User: The target is a DUF503 domain-containing protein from Clostridia: MLVVGICSFDLLLHEGASLKEKRMIVQSLMKRVSSRYNVSVAEIDKQDKWQIAGIGFSCVGNDRRHVERMLQEILRFIEADGRGEVMNIEREMIT

The starting minibinder is: SRRVELVMNLDESEEEELVITLDVNDEELERELEREFKKLEEKLAKRGLSPDLKAVAGVALVSYLIKRFKEENGGKFKPVDRMEVEKRRKN

The two are predicted to dock like this:
């Protein structure tokens, strides 16, 4: 059975003085997430803002509980990265 | 490569759109992306997902199709040169 977990959140950066700086920080984070986890991740909103990024990711599996754990683990990884505050988390499971 | 723009309405008022812009190197992939993206929009219109979650679903589909196409072709070429994602508000 195919299970798709989807999640969106805002990342409010603690530092950064320019849109260029924000993009470098966000792109670095997204690359680290995608290299550590088997997920699709992208900036989906607020690309024109220098202190905040709208980020989304998706995780695919065959077990609902496993996918839920993966979503939670990825969120913890992003929070532990320490570059910003994770806000406005939304998530859903599609089967 | 050809420039492809995939557009999905994110709410019932049609005031907010997901736009995915790609430089696609394969005509068959281009047609599949357009077809499947429209089907997903129709499926998501029946669900009470937020605009952000619909956007994530759209990006997930596109990423999946690109990855699958690359794997089916032995990974020897890059089927998409560039992918940009944004939410766009209609005036």
């Amino acid at each position: 059975m195919l299970v798709v977990g989807i999640c969106s959140f805002d990342l409010l950066l603690h530092e950064g003085a320019s849109l260029k700086e924000k993009r470098m920080i966000v792109q670095s984070l997204m690359k680290r997430v995608s290299s550590r986890y088997n997920v699709s991740v992208a900036e989906i909103d607020k690309q024109d803002k220098w202190q905040i990024a709208g980020i989304g990711f998706s995780c695919v599996g065959n077990d609902r509980r496993h996918v839920e754990r993966m979503l939670q683990e990825i969120l913890r990884f992003i929070e532990a990265d320490g570059r910003g505050e994770v806000m406005n988390i939304e998530r859903e499971m599609i089967t | 490569s050809r420039r492809v723009e995939l557009v999905m309405n994110l709410d019932e008022s049609e005031e907010e759109e997901l736009v995915i812009t790609l430089d696609v190197n394969d005509e068959e992939l281009e047609r599949e992306l357009e077809r499947e993206f429209k089907k997903l929009e129709e499926k998501l219109a029946k669900r009470g997902l937020s605009p952000d979650l619909k956007a994530v679903a759209g990006v997930a589909l596109v990423s999946y199709l690109i990855k699958r196409f690359k794997e089916e072709n032995g990974g020897k070429f890059k089927p998409v040169d560039r992918m940009e994602v944004e939410k766009r508000r209609k005036n």

How does it sit?

Reply: Its second helix lies across the target's strands. Binder L53 and V56 pack around target I6, while S63 and K67 hydrogen-bond to target S40 and N38. Binder R47 and K87 form salt bridges with target E92 and D45. All structures and outcomes here are computed, not measured. Each design is compared with the parent, the best so far.

User: What does E34R do?

Reply: E34, in the first helix, has no steady target contact. Predicted binding is improved, and R34 is carried forward. The arginine makes no lasting contact either, so the interface doesn't explain the gain.

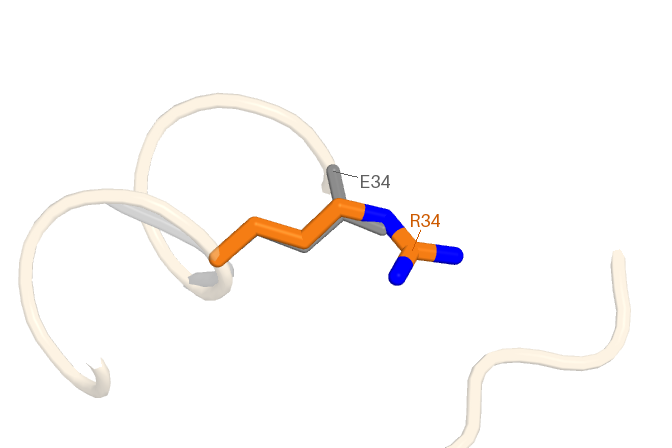
E34R with no target residue nearby; close-ups show old side chains gray, new ones orange and target residues blue. The close-ups each come from a single predicted structure, whose polar contacts are dashed; the discussion ignores those that don't recur across predictions.

User: And A55P+A57K?

Reply: These second-helix alanines graze target I44 and I6, respectively. The pair is predicted to be very damaging, leaving no reliable pose. Proline may distort the helix, or lysine may crowd a hydrophobic spot.

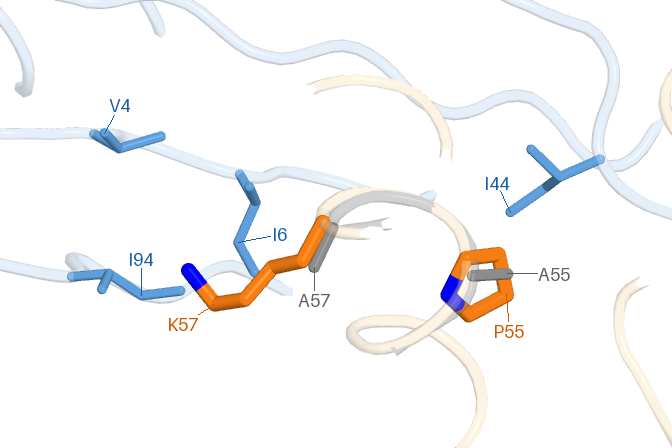
A55P+A57K overlaid on the parent's pose, with target V4, I6, I44 and I94.

User: What about V56F+K87R?

Reply: V56 packs against target I6, S8, G56 and F57; K87, on a strand, contacts target I44 and pairs with D45. This design is predicted to bind much worse, with no dependable placement. The ring may be too bulky, though neither substitution is isolated.

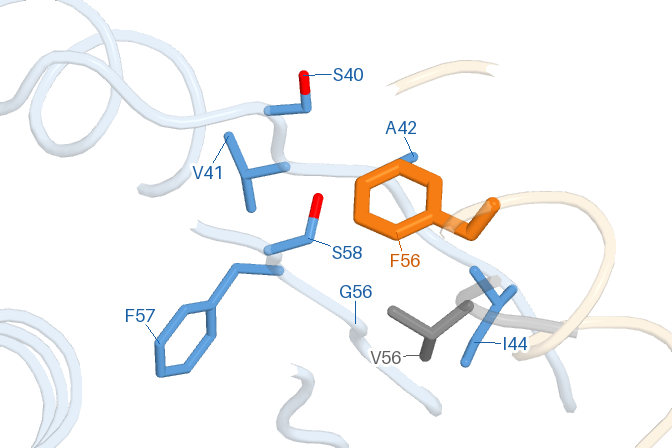
V56F near target S40, A42, G56 and F57.

User: How about R47K?

Reply: R47 makes the salt bridge from a loop to target E92. Lysine is predicted to be advantageous and joins the parent. It only brushes target I94 and lacks the bridge here, so contacts offer no clear reason.

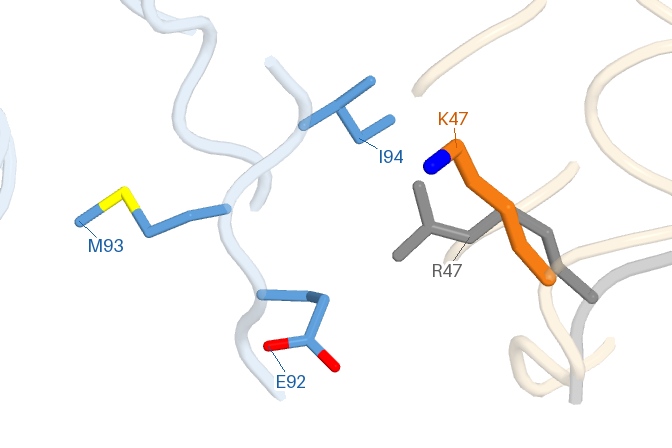
R47K beside target E92, M93 and I94.

User: What happens with K67H?

Reply: K67, in the second helix, lightly touches target N38 in this parent. Predicted binding is reduced. Histidine holds no steady contact, perhaps because it is too short.

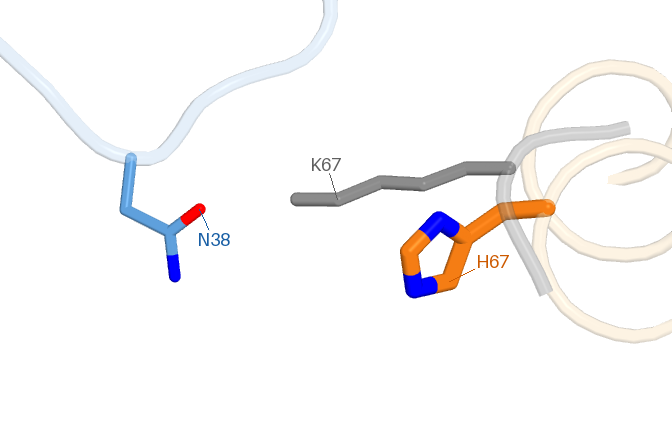
K67H beside target N38.

User: And K67R?

Reply: It replaces the same lysine beside target N38 and is predicted to bind more weakly. Arginine makes no stable contact, the bond from binder S63 to target S40 disappears, and binder D52 nears the like-charged target D10. Length and charge seem insufficient; lysine's slim tip may fit best.

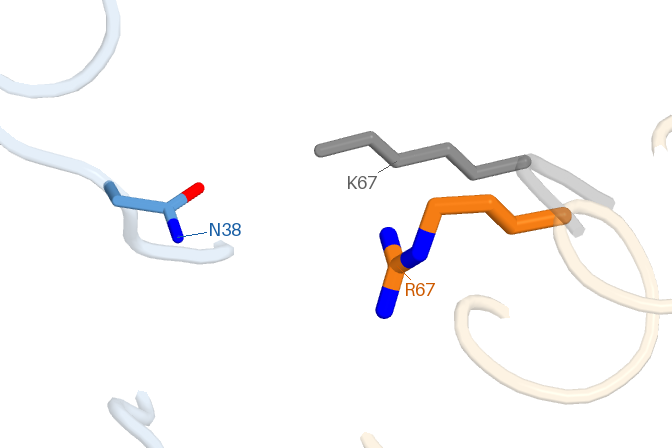
K67R beside target N38.

User: What about D52E+E86D?

Reply: Binder D52 sits near acidic target D45 and E90, and E86 skims target I44 and Q47. The pair is predicted to bind worse. Both the like-charge proximity and the light contacts persist, leaving the decline unexplained.

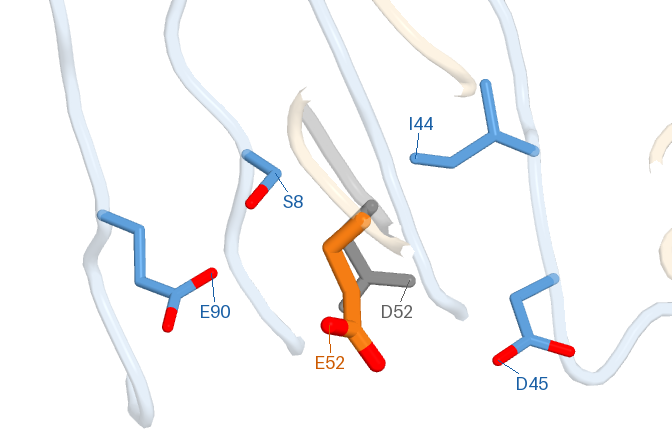
D52E among target S8, I44, D45 and E90.

User: How does V56Y+V59Y fare?

Reply: V56 rests on the patch around target G56, and V59 just reaches target S40, A42 and I44. Predicted binding is sharply reduced, and no convincing pose forms. Two rings on this face probably hold the helix off the strands.

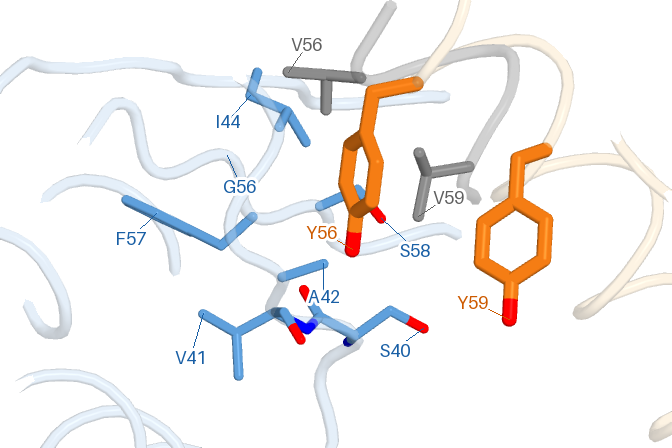
V56Y+V59Y facing target S40, A42, I44 and F57.

User: And A60L?

Reply: A60 makes slight contact with target S40 and S58. Leucine is predicted to be highly damaging. The placement becomes uncertain, suggesting that the helix passes too close for a larger side chain.

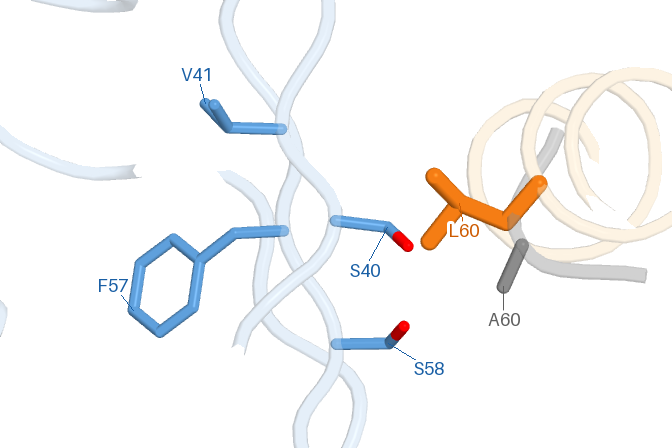
A60L facing target S40 and S58.

User: What does L49Y do?

Reply: L49 packs from the loop against target E92. The design is predicted to bind far more weakly. Tyrosine adds target I94, and binder L53 gains target E92, while binder D52 approaches target D10. Repulsion there might contribute, but hardly explains so large a loss.

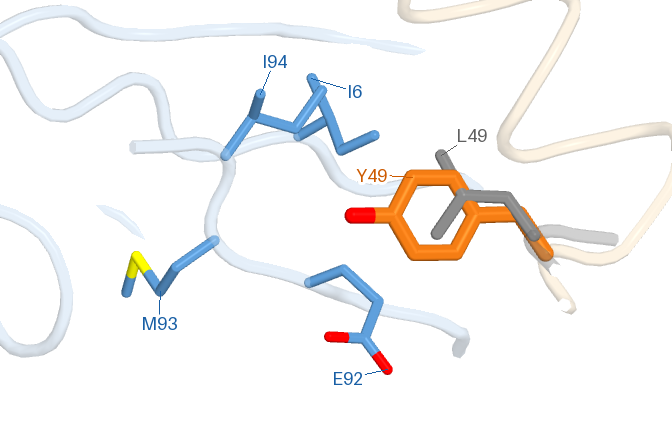
L49Y near target I6, E92 and I94.

User: What about S63A?

Reply: S63 hydrogen-bonds to target S40. Predicted binding is greatly reduced, with no trustworthy pose. Alanine lacks the hydroxyl, so a polar link here probably helps locate the helix.

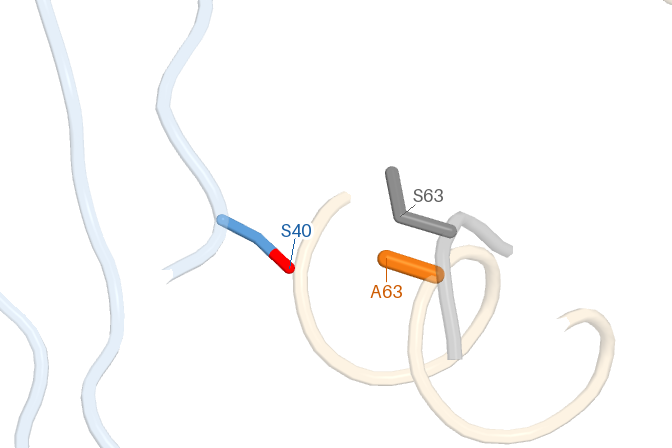
S63A beside target S40.

User: And A57N?

Reply: A57 lightly meets target I6 and I94. Asparagine is predicted to bind much worse, and the complex has no settled arrangement. A larger, polar group likely fits poorly between isoleucines, which could also apply to the earlier lysine.

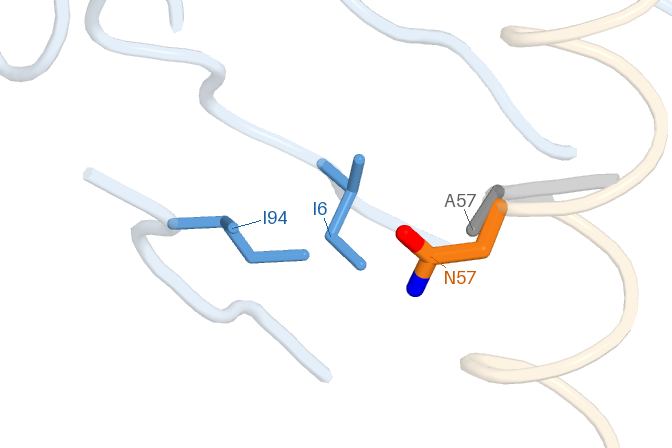
A57N near target I6 and I94.

User: How about V56W?

Reply: V56 nestles against target I6, S8, G56 and F57. Tryptophan is predicted to be severely damaging, with no credible pose. This lone substitution supports the inference that the site has no room for a ring.

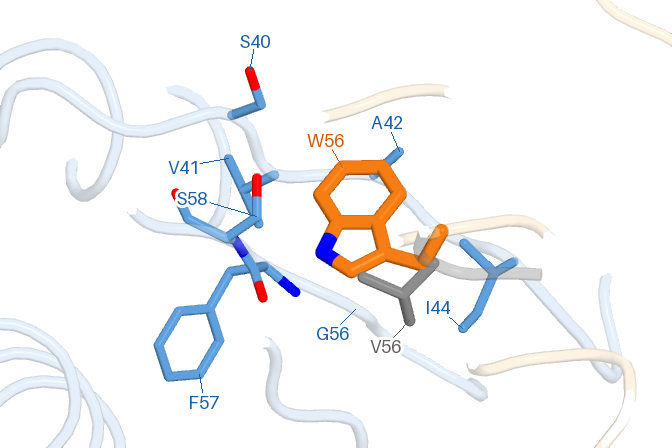
V56W near target S40, A42, G56 and F57.

User: What happens with L53N+A55L?

Reply: L53 packs against target I6, C7, E90 and R91, and A55 grazes target I44. Predicted binding is reduced. N53 keeps only I6, and L55 has no steady partner. The binder shifts, bringing its E36 to target L2 and K43 to target I94 and T95, while its S50 loses target E90. Weaker hydrophobic packing at 53 may be responsible, but the substitutions aren't separated.

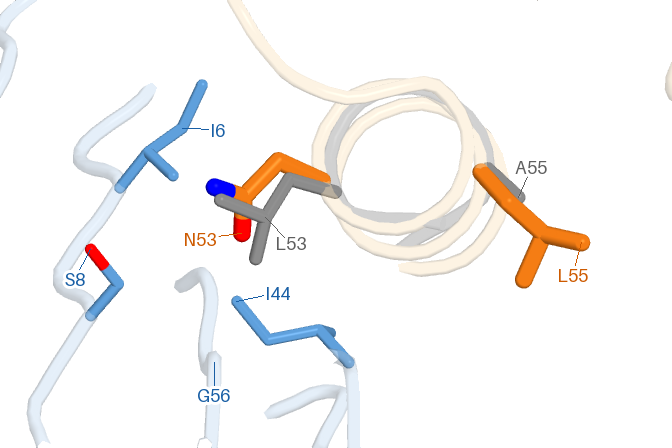
L53N+A55L with the parent overlaid on the new pose, near target I6, S8, I44 and G56.

User: And S50R?

Reply: S50 hydrogen-bonds from the loop to target E90. Arginine is predicted to bind far more tightly and is kept. It forms a salt bridge with target D45, despite target K46 nearby. The pose shifts: binder L49 leaves target E92, D52 escapes the target's acids, and E36 and K43 engage target L2, I94 and T95. The previous design also shows those last two changes, so the new bridge is the likelier reason.

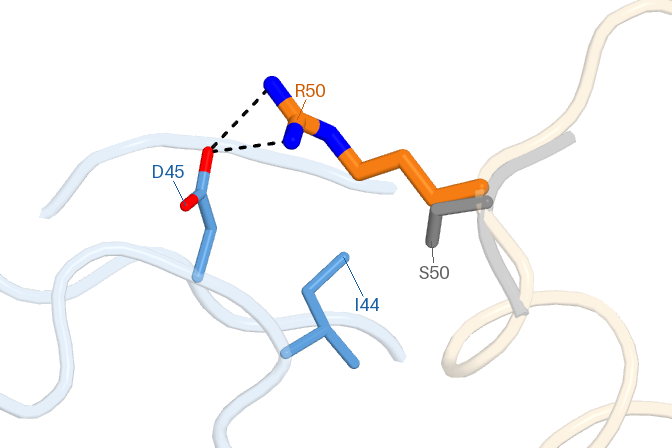
S50R with the earlier binder overlaid on the new pose, beside target I44 and D45.

User: What about D52W+V56H?

Reply: D52 now packs against target I44; V56 contacts target S40, F57 and S58, with a backbone hydrogen bond to S40. The pair is predicted to bind far worse and finds no reliable pose. Another ring at 56 may crowd the site, though tryptophan could share the blame.

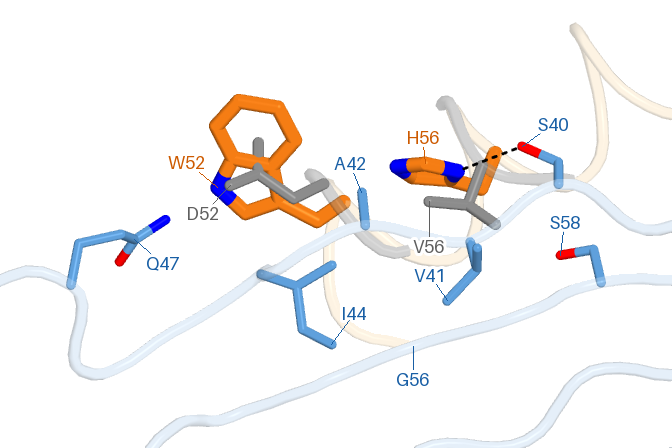
D52W+V56H near target S40, A42, I44 and S58.

User: How does V59T+S63K do?

Reply: V59 lies against target S40, while S63 has no steady contact in this pose. Predicted binding is improved, and both substitutions are kept. T59 retains S40, and K63 hydrogen-bonds to the backbone of target V39. Binder L61 and K67 gain packing with target V60 and N38, while L53 loses target G56. A restored polar link at 63 may help, though threonine's share is unknown.

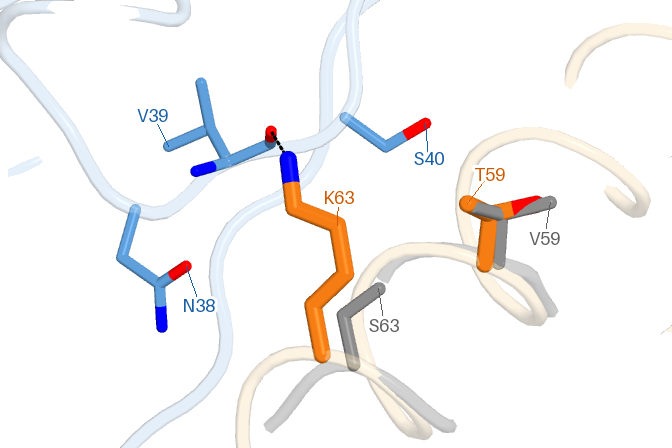
V59T+S63K beside target N38, V39 and S40.

User: And L61Q?

Reply: L61 packs against target V60. Glutamine is predicted to be very damaging, leaving the pose unresolved. Its polar amide is probably a poor partner for valine.

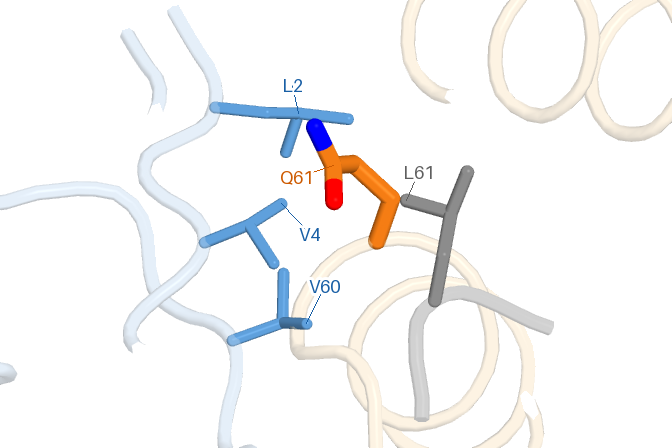
L61Q overlaid on the parent's pose, with target L2, V4 and V60.

User: What about E36V?

Reply: E36 rests against target L2. Valine is predicted to be tolerated, with binding about unchanged, so the parent stays. It also touches L2, suggesting that this contact needs no charge.

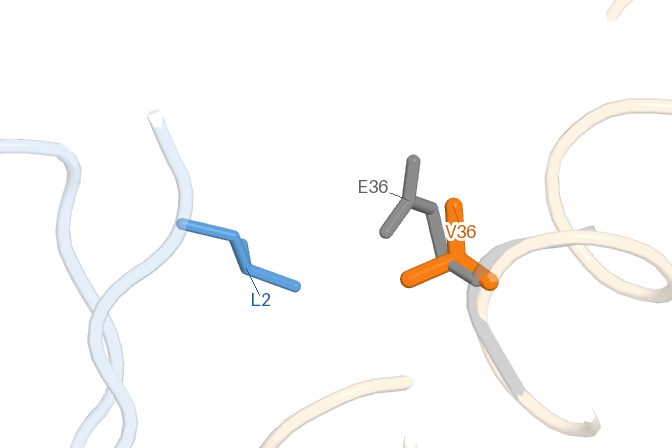
E36V beside target L2.

User: Which design is best overall?

Reply: The one carrying E34R+R47K+S50R+V59T+S63K, which is predicted to bind far better than the start, with a confidently modelled interface: SRRVELVMNLDESEEEELVITLDVNDEELERELRREFKKLEEKLAKKGLRPDLKAVAGTALVKYLIKRFKEENGGKFKPVDRMEVEKRRKN

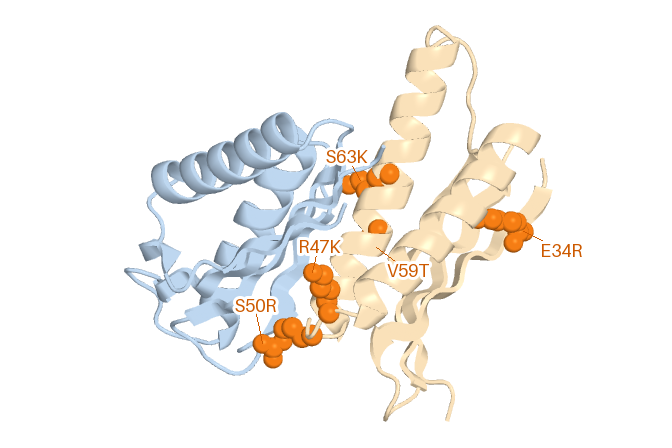
The final complex, target pale blue and binder pale orange, with substituted side chains as orange spheres.

User: What does this target want from a binder?

Reply: The predictions favor a helix lying close against the strands. That means compact binder residues V56, A57 and A60 over target I6, F57 and S58, flanked by hydrophobic L53 near target I6 and I44, and L61 on target V60. In the final model, binder L40, K43, L44 and Y64 extend the packing to target V4, I94 and L2.

At the edges, they favor positive side chains: binder R50 with target D45, and K47, which bridges to target E92 in the final model. At the helix's other end, they favor a hydrogen-bonding residue at 63 and lysine at 67, near target N38 to S40. Avoid rings at binder 49 and 56, bulk at 60, polar replacements at 57 and 61, and alanine at 63.